Nanobody design against Im:7150988

The surface covered by the binder on Im:7150988, a protein from Euteleosteomorpha, was largely helical. It combined exposed nonpolar side chains with acidic groups and extended to neighbouring loops and the charged end of the chain. The binder was a nanobody of 114 residues.

Target sequence, possibly a single domain of the protein: CGTSYASFKKEFLETHNAYRALHHAPPLEYNDELNEAAQKWADHCLKKMTLGHSNTDDGEKIQKASFQNPNQKIRSVTFRFYLISGFHPAGHFTQVVWKSSKELGVGLATDGHTVFVVGQYREAGNNTNPGYYEKNVLPKE

Starting nanobody: QVQLVESGGGLVQAEGSLRLSCLVSGDTFGFLIMGWYRQAPGKQREFVARILPPGEIEYADSVRGRFTISKDNSKKTLYLQMGSLQPEDTAVYYCRLYRSGGYWGQGTQVTVSS

Modelled complex:
């Protein structure tokens, strides 16, 4: 349904920008090129039932989930982008709040049982060179 | 345009309780990060409590165990239940919405007498 996808895109951006405000980062804006690329890749991941990165220089984060309950909403999958993983230093969250990233794209693909969410970011975050995390992942307010 | 309206402040004796409310108008409520801050006279505004999607809660150490933050999505209202109040809790309490542009309510005074 078109309203479901539109609602998802609004919530995805608003939630990103809420966490960015908490971490002193400027808001992201959607970019149509990134939205198209992210959607194409989400469709690819669902068709192949595989988790893998596309051939892009942009930042890319992919979340796969399976619905355990037919009443589960897509909303519950998107919150996994915001979980802090102590084991994964280049996880989703640091890209979400990466200060120098300005633009966002998102794709969502599902068959009703499995969902893939692909986020793309320009400028790419999670640069591991010395000093980049400190400058771009600011502490919470 | 989003507006935040706090209410529920007042004068209360030490060990008493108050419930603060913050009504959010003009926008969707369900995915917002919201919190409470307070500012005592002559001091900097300080963090009190925050609720994050999908329901994660953080408290300042000074209020943990005494204050409870919650929200009611159907009423678009954020709450702060304050118990075991002490004179040092006296402050103007502000509702905070974490969005670009920095949203704060106008504040509600809480005064705790000894």
């Amino acid at each position: 349904c078109g309203t479901s996808y539109a609602s998802f895109k609004k919530e995805f951006l608003e939630t990103h920008n809420a966490y960015r405000a908490l971490h002193h980062a400027p808001p992201l804006e959607y970019n149509d090129e990134l939205n198209e690329a992210a959607q194409k890749w989400a469709d690819h991941c669902l068709k192949k039932m595989t988790l893998g990165h596309s051939n892009t220089d942009d930042g890319e984060k992919i979340q796969k989930a399976s619905f355990q309950n037919p009443n589960q909403k897509i909303r519950s999958v998107t919150f996994r982008f915001y979980l802090i993983s102590g084991f994964h230093p280049a996880g989703h969250f640091t890209q979400v709040v990466w200060k120098s990233s300005k633009e966002l794209g998102v794709g969502l693909a599902t068959d009703g049982h499995t969902v893939f969410v692909v986020g793309q970011y320009r400028e790419a975050g999670n640069n591991t060179n010395p000093g980049y995390y400190e400058k771009n992942v600011l502490p919470k307010e | 345009q989003v507006q935040l309206v706090e209410s529920g402040g007042g004068l209360v004796q030490a060990e008493g309780s108050l419930r603060l409310s913050c009504l959010v108008s003009g926008d969707t409520f369900g995915f917002l990060i919201m919190g409470w801050y307070r500012q005592a006279p002559g001091k900097q505004r300080e963090f009190v409590a925050r609720i994050l999607p999908p329901g994660e809660i953080e408290y300042a150490d000074s209020v943990r165990g005494r204050f409870t933050i919650s929200k009611d999505n159907s009423k678009k209202t954020l709450y702060l239940q304050m118990g075991s109040l002490q004179p040092e809790d006296t402050a103007v309490y502000y509702c905070r919405l974490y969005r670009s542009g920095g949203y704060w309510g106008q504040g509600t005074q809480v005064t705790v007498s000894s």

Residues are numbered sequentially along each chain, without an antibody numbering scheme. All structures and all changes in binding came from computation, and none was measured.

In the starting model, the binder's CDR1 placed F31 against target E11 and I33 against target A18 and Y19. In CDR2, R50 lay on target L22, L52 on target Y19, and P53 and P54 on target F79, while E58 formed a salt bridge with target K140. In CDR3, Y98 met target L22 and E141, and S100 met target P27. Target E141, the last residue of the chain, also took a salt bridge from binder R96 and a hydrogen bond from framework Y37.

Every edit was made in the binder. Each variant was built on and compared with the reference, meaning the best design up to that point.

Variant 1. T28V/R50S/R99K was predicted to weaken binding greatly, and the starting design remained the reference. T28 in CDR1 had only grazed target E14, as R99 in CDR3 had grazed target E14 and A21. R50 had more contact, resting on target L22 despite the like charge of target K140 nearby. Serine is too short to replace arginine's long aliphatic stem, which may have mattered, but the variant gave no reliable complex in which to check.

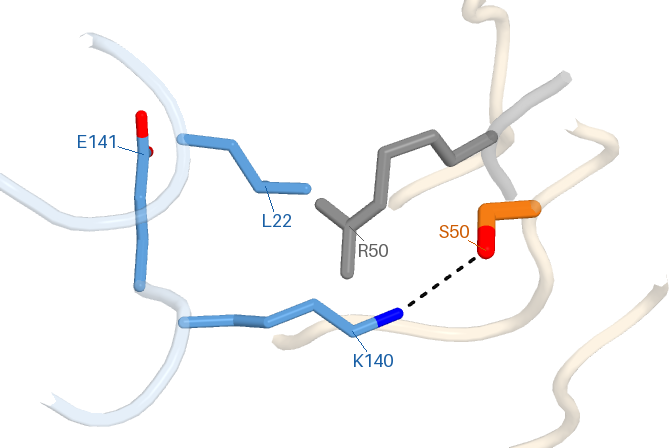
R50S is shown near target L22, K140 and E141, with the old side chain in gray, the new one in orange and target residues in blue. Only one of the repeated predictions is pictured each time, with dashes for its possible hydrogen bonds; the description keeps to bonds found in a majority of the models.

Variant 2. With L52Y/Y98F, predicted affinity increased. In CDR2, leucine had reached only target Y19, whereas tyrosine spanned target Y19 and L22. In CDR3, phenylalanine kept the contacts with target L22 and E141 and added target A18 and A21. Alanines leave room on a helix face for a flat ring, so fuller coverage of this nonpolar patch was a plausible cause, though neither edit could be credited alone. Both were carried forward in the new reference.

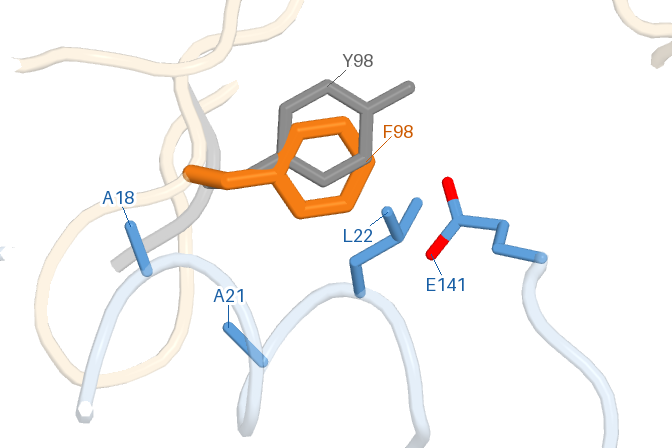
Y98F is shown with target A18, A21, L22 and E141.

Variant 3. R50N/E58W/R96S was far less likely to bind, by the model. The edits removed the charged side chains facing the end of the target chain. In the reference, R50 lay on target L22 and hydrogen-bonded to the backbone of target E141, E58 paired with target K140, and R96 paired with target E141. Losing these together may have unmoored that side of the interface, but the model could not place the variant with confidence.

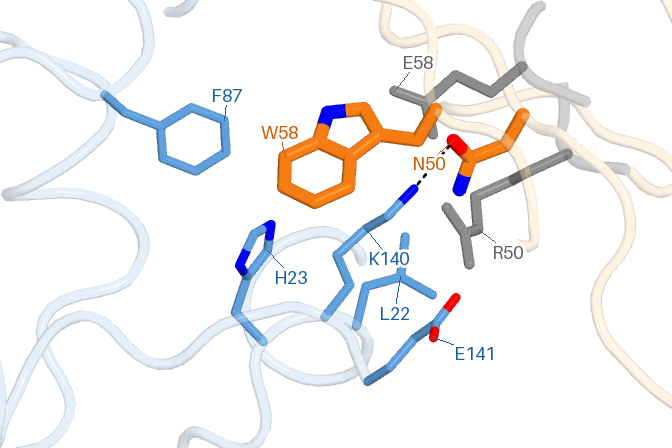
R50N and E58W are shown with target L22, H23, F87, K140 and E141.

Variant 4. Y52L/F98L was predicted to be neutral, so the reference was kept. Leucine at 52 fell back to target Y19 alone, and leucine at 98 retained target L22 while losing target A18, A21 and E141. The thinner contacts did not explain the unchanged outcome. They cautioned against treating the rings as essential, since smaller hydrophobic residues were tolerated here.

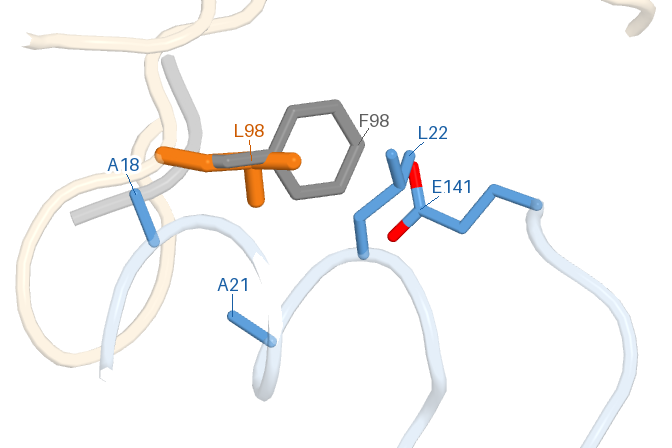
F98L is shown with target A18, A21, L22 and E141.

Variant 5. Predicted affinity decreased with F31H/S100Y. In the reference, the F31 ring lay against target E11, R75 and F79, and the more polar histidine exchanged this for a hydrogen bond to target E14. Tyrosine at 100 settled on target P27, where serine had now made only faint contact with target N17 and P27. Binder R99 also lost a salt bridge to target E14 that was present in the reference. The new contacts apparently did not repay these losses.

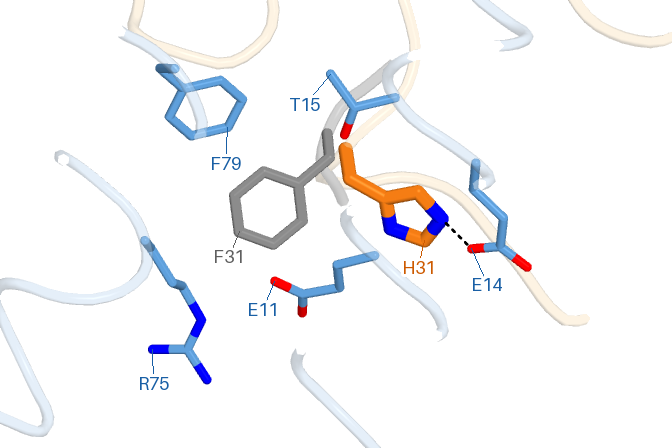
F31H is shown with target E11, E14, T15, R75 and F79.

Variant 6. R99T/G101N, both in CDR3, left predicted affinity about the same. Threonine gave up the salt bridge to target E14 and only brushed target N17 and A21, while asparagine lost glycine's slight contact with target A21. Elsewhere, binder S100 came to rest on target P27 and binder Y37 lost its hydrogen bond to target E141. The reference was kept, and the result suggested that position 99 could do without its charge.

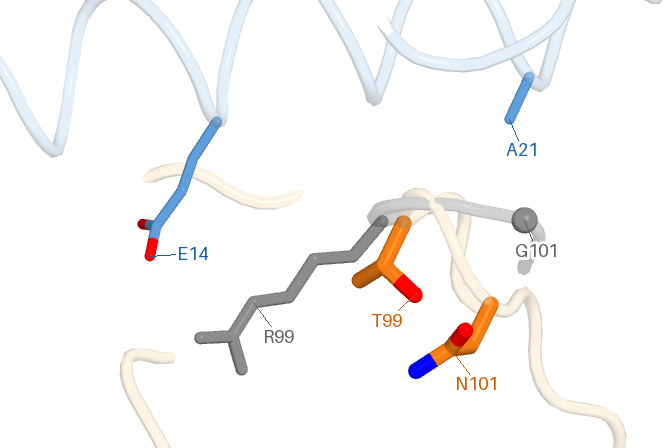
R99T and G101N are shown with target E14 and A21.

Variant 7. F31N/R96N was predicted to be strongly deleterious. It removed both the ring lying on target E11, R75 and F79 and the salt bridge to target E141. A small polar amide offers little nonpolar surface and no charge, but with no dependable structure the damage could not be assigned to either site.

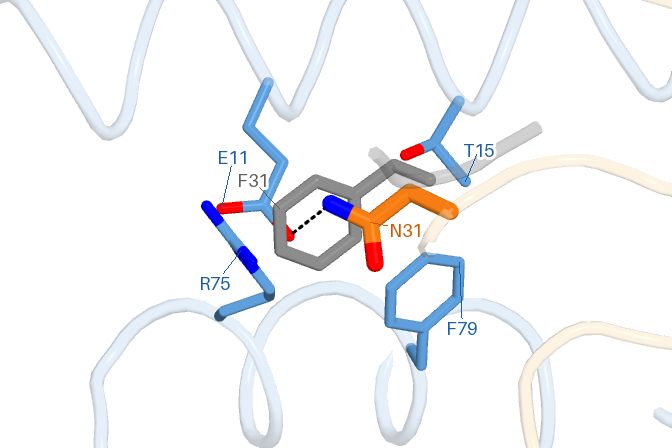
F31N is shown with target E11, T15, R75 and F79.

Variant 8. For F31Y/R96Y, too, predicted affinity decreased sharply. Position 31 kept an aromatic ring for the surface around target E11, R75 and F79, while a rigid, bulky ring replaced the flexible arginine that had paired with target E141. The second edit was the more drastic chemically, although again no trustworthy binding geometry emerged.

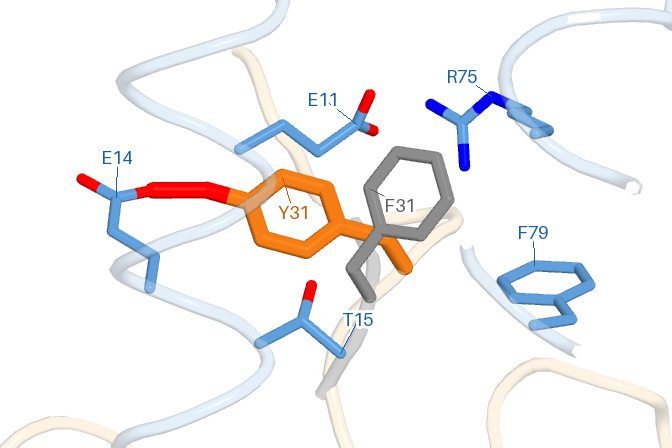
F31Y is shown with target K E11, E14, T15, R75 and F79.

Variant 9. I33V/R99Y was predicted to weaken binding by a large margin. Valine, one carbon smaller than isoleucine, held target Y19 but lost target A18. Tyrosine at 99 gave up the salt bridge to target E14 and found no lasting partner. Contact with target F79 passed from binder P53 to Y52. Since the bridge had been dispensable in variant 6, poorer filling at 33 or excess bulk at 99 seemed the likelier cause.

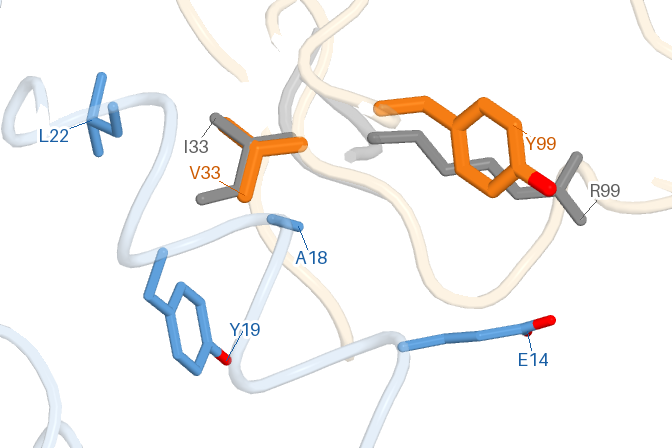
I33V and R99Y are shown with target E14, A18, Y19 and L22.

Variant 10. F31Y/R96V was predicted to be neutral and did not replace the reference. Y31 made only light contact with target E14, T15 and R75, and binder P53 left target F79. Valine lost the salt bridge to target E141, but binder W104 came against that residue and Y37 shifted its hydrogen bond to the E141 backbone. This variant differed from variant 8 only at 96, so valine was far better tolerated there than tyrosine. The salt bridge was therefore not indispensable, and the fit of the replacement probably mattered.

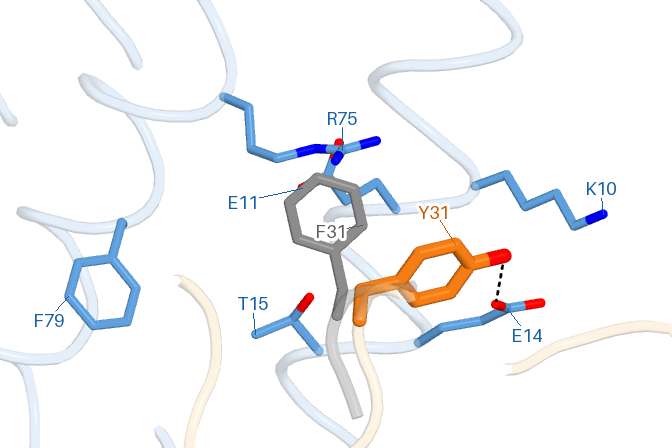
F31Y is shown with target K10, E11, E14, T15, R75 and F79.

Variant 11. M34L/F98Y/S100Y was less likely to bind, by the model. Position 34 in CDR1 had no stable contact with the target before or after. Tyrosine at 98 kept target L22 and E141 but lost target A18 and A21, and tyrosine at 100 lay on target P26 and P27. Binder F31 lost target R75, and R99 lost its bridge to target E14. S100Y had now twice accompanied both a setback and the loss of that bridge, hinting that the ring displaced CDR3.

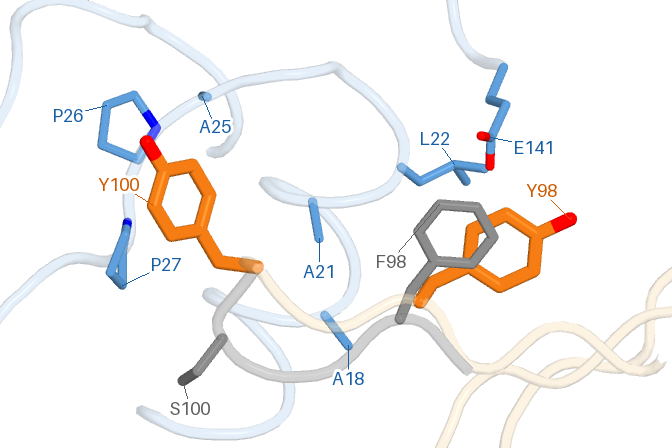
F98Y and S100Y are shown with target A18, A21, L22, A25, P26, P27 and E141.

Variant 12. F98W/R99L was predicted to be deleterious. Tryptophan retained target A21, L22 and E141 and added a hydrogen bond to the last, but lost target A18. Leucine at 99 replaced the salt bridge to target E14 with no persistent contact. The indole may have been too large for the alanine patch, or leucine, like tyrosine earlier, may have suited 99 poorly.

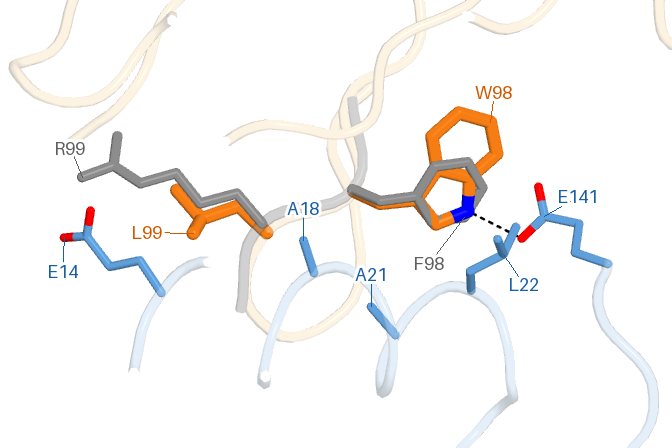
F98W and R99L are shown with target E14, A18, A21, L22 and E141.

Variant 13. F31Y/P54Y/R99S was predicted to strengthen binding. Proline at 54 had touched only target F79, whereas tyrosine lay against target R75, F79 and Y82 and hydrogen-bonded to target E11. Its ring suited the aromatic residues and the arginine stem, and its hydroxyl suited the carboxylate. Y31 kept only target E11, binder P53 left target F79, and S99 traded the bridge to target E14 for light contact with target N17, A18 and A21. The contacts pointed to P54Y as the main contributor, though it was not tested alone. All three edits entered the new reference.

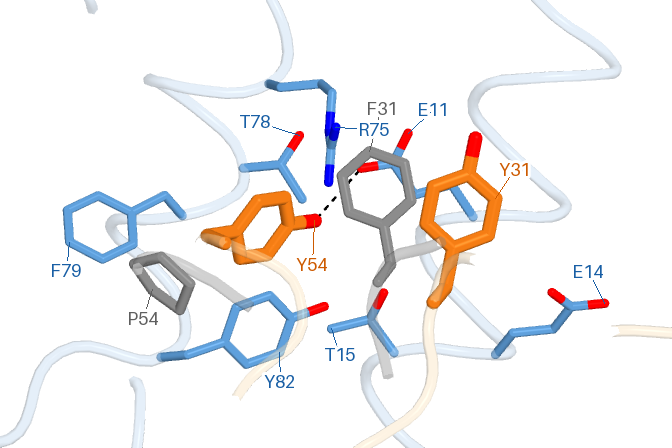
P54Y and F31Y are shown with target E11, E14, T15, R75, T78, F79 and Y82.

Variant 14. L32A/S100R was predicted to be beneficial. Arginine preserved the contact that serine now made with target P27 and reached on to form a salt bridge with target E29. Alanine in CDR1 grazed target A18, where leucine had made no stable contact. Binder S99 gained a backbone-to-backbone hydrogen bond with target A18 and Y54 settled against target E11, while P53 lost target Y19. The new charge pair, closer seating on the helix, or both could have accounted for the gain. Both edits were carried forward in the new reference.

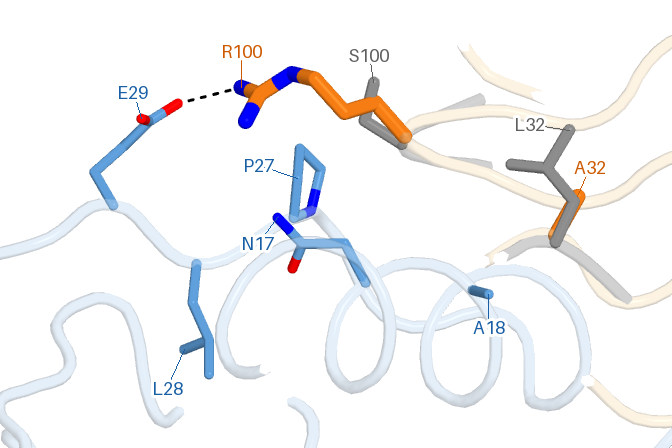
S100R and L32A are shown with target N17, A18, P27, L28 and E29.

Variant 15. With R50H/R100L/G101S, predicted affinity decreased. Histidine only skimmed target L22 and E141, giving up arginine's firmer contact with L22. Leucine at 100 lay on target N17 and P27 but could not pair with target E29, and serine at 101 brushed target A21 as glycine had. Binder P53 regained target Y19, and Y37 lost its hydrogen bond to target E141. Moving a positive charge away from target K140 brought no net benefit, perhaps because both arginines had been making useful contacts.

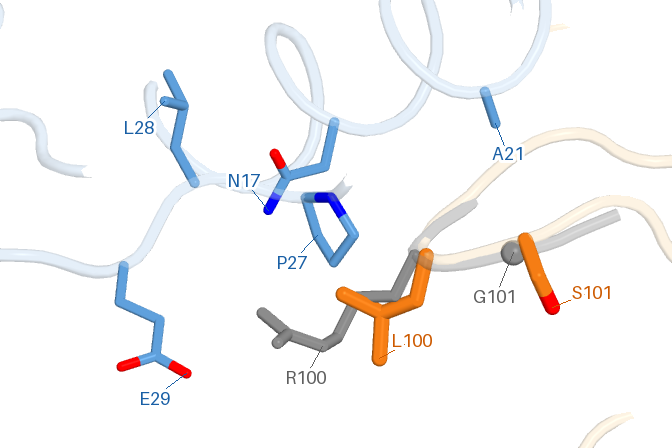
R100L and G101S are shown with target N17, A21, P27, L28 and E29.

Variant 16. T28S/F98Y was predicted to leave binding essentially unchanged, and the reference stood. Position 28 made no lasting contact as either residue. Tyrosine at 98 now kept all of phenylalanine's partners, target A18, A21, L22 and E141, and hydrogen-bonded to E141. Binder Y37 lost both its hydrogen bond and its packing with that glutamate, so one interaction seemed to have replaced another.

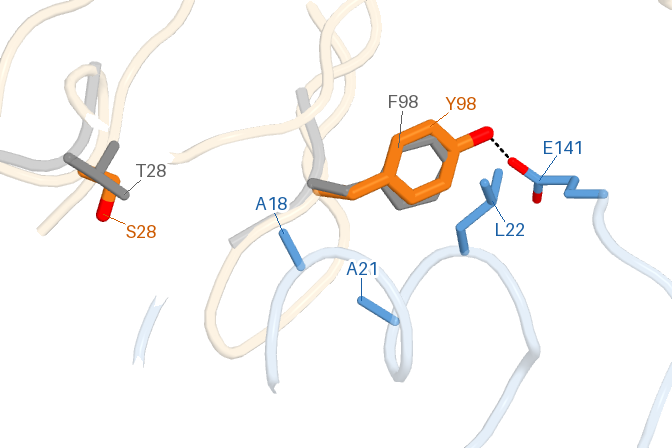
F98Y and T28S are shown with target A18, A21, L22 and E141.

Variant 17. F98Y/G102P was also predicted to be neutral and was not carried forward. Y98 again kept the ring's contacts and hydrogen-bonded to target E141, while proline in CDR3 gained a faint contact with target A21 that glycine had lacked. The backbone of binder P53 hydrogen-bonded to target R75, and Y54 gained target T15. Against this, Y37 no longer rested on target E141, Y54 no longer rested on target E11, and S99 lost its backbone bond to target A18. Gains and losses appeared to cancel.

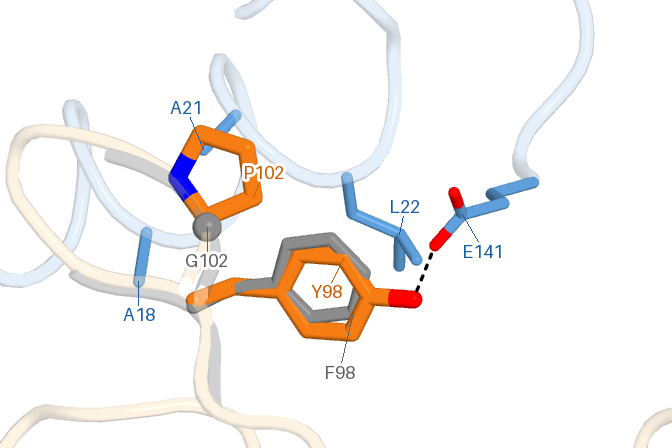
F98Y and G102P are shown with target A18, A21, L22 and E141.

The best design overall was variant 14, carrying F31Y/L32A/L52Y/P54Y/Y98F/R99S/S100R relative to the start. Its interface was modelled with confidence, and it was predicted to bind far better than the starting nanobody.

Final nanobody: QVQLVESGGGLVQAEGSLRLSCLVSGDTFGYAIMGWYRQAPGKQREFVARIYPYGEIEYADSVRGRFTISKDNSKKTLYLQMGSLQPEDTAVYYCRLFSRGGYWGQGTQVTVSS

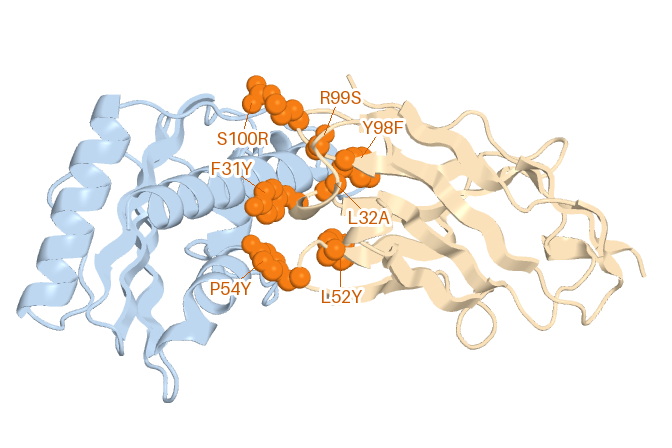
The whole final complex is shown with the target in pale blue, the binder in pale orange and the side chains that differ from the start as orange spheres.

The predictions favored hydrophobic cover over target A18, Y19, A21 and L22, supplied by binder I33, Y52 and F98. Leucines at 52 and 98 were tolerated, as was tyrosine at 98 in the final background. Beside this patch, they favored tyrosine at 54, with its ring on target R75, F79 and Y82 and its hydroxyl at target E11, together with phenylalanine or tyrosine at 31. Small residues at 32 and 99 accompanied close approach to target A18.

At the edges, the predictions favored complementary charge, with binder R100 reaching across target P27 to E29, E58 facing target K140, and R96 and Y37 holding target E141, although valine could stand in at 96. Binder R50 on target L22 was best retained, since every variant replacing it fared worse.

The clearest substitution to avoid was tyrosine at 96. With less certainty, because the edits came in groups, the predictions also disfavored histidine or asparagine at 31, valine at 33, serine or asparagine at 96, tryptophan at 58 or 98, lysine, leucine or tyrosine at 99, and leucine or tyrosine at 100.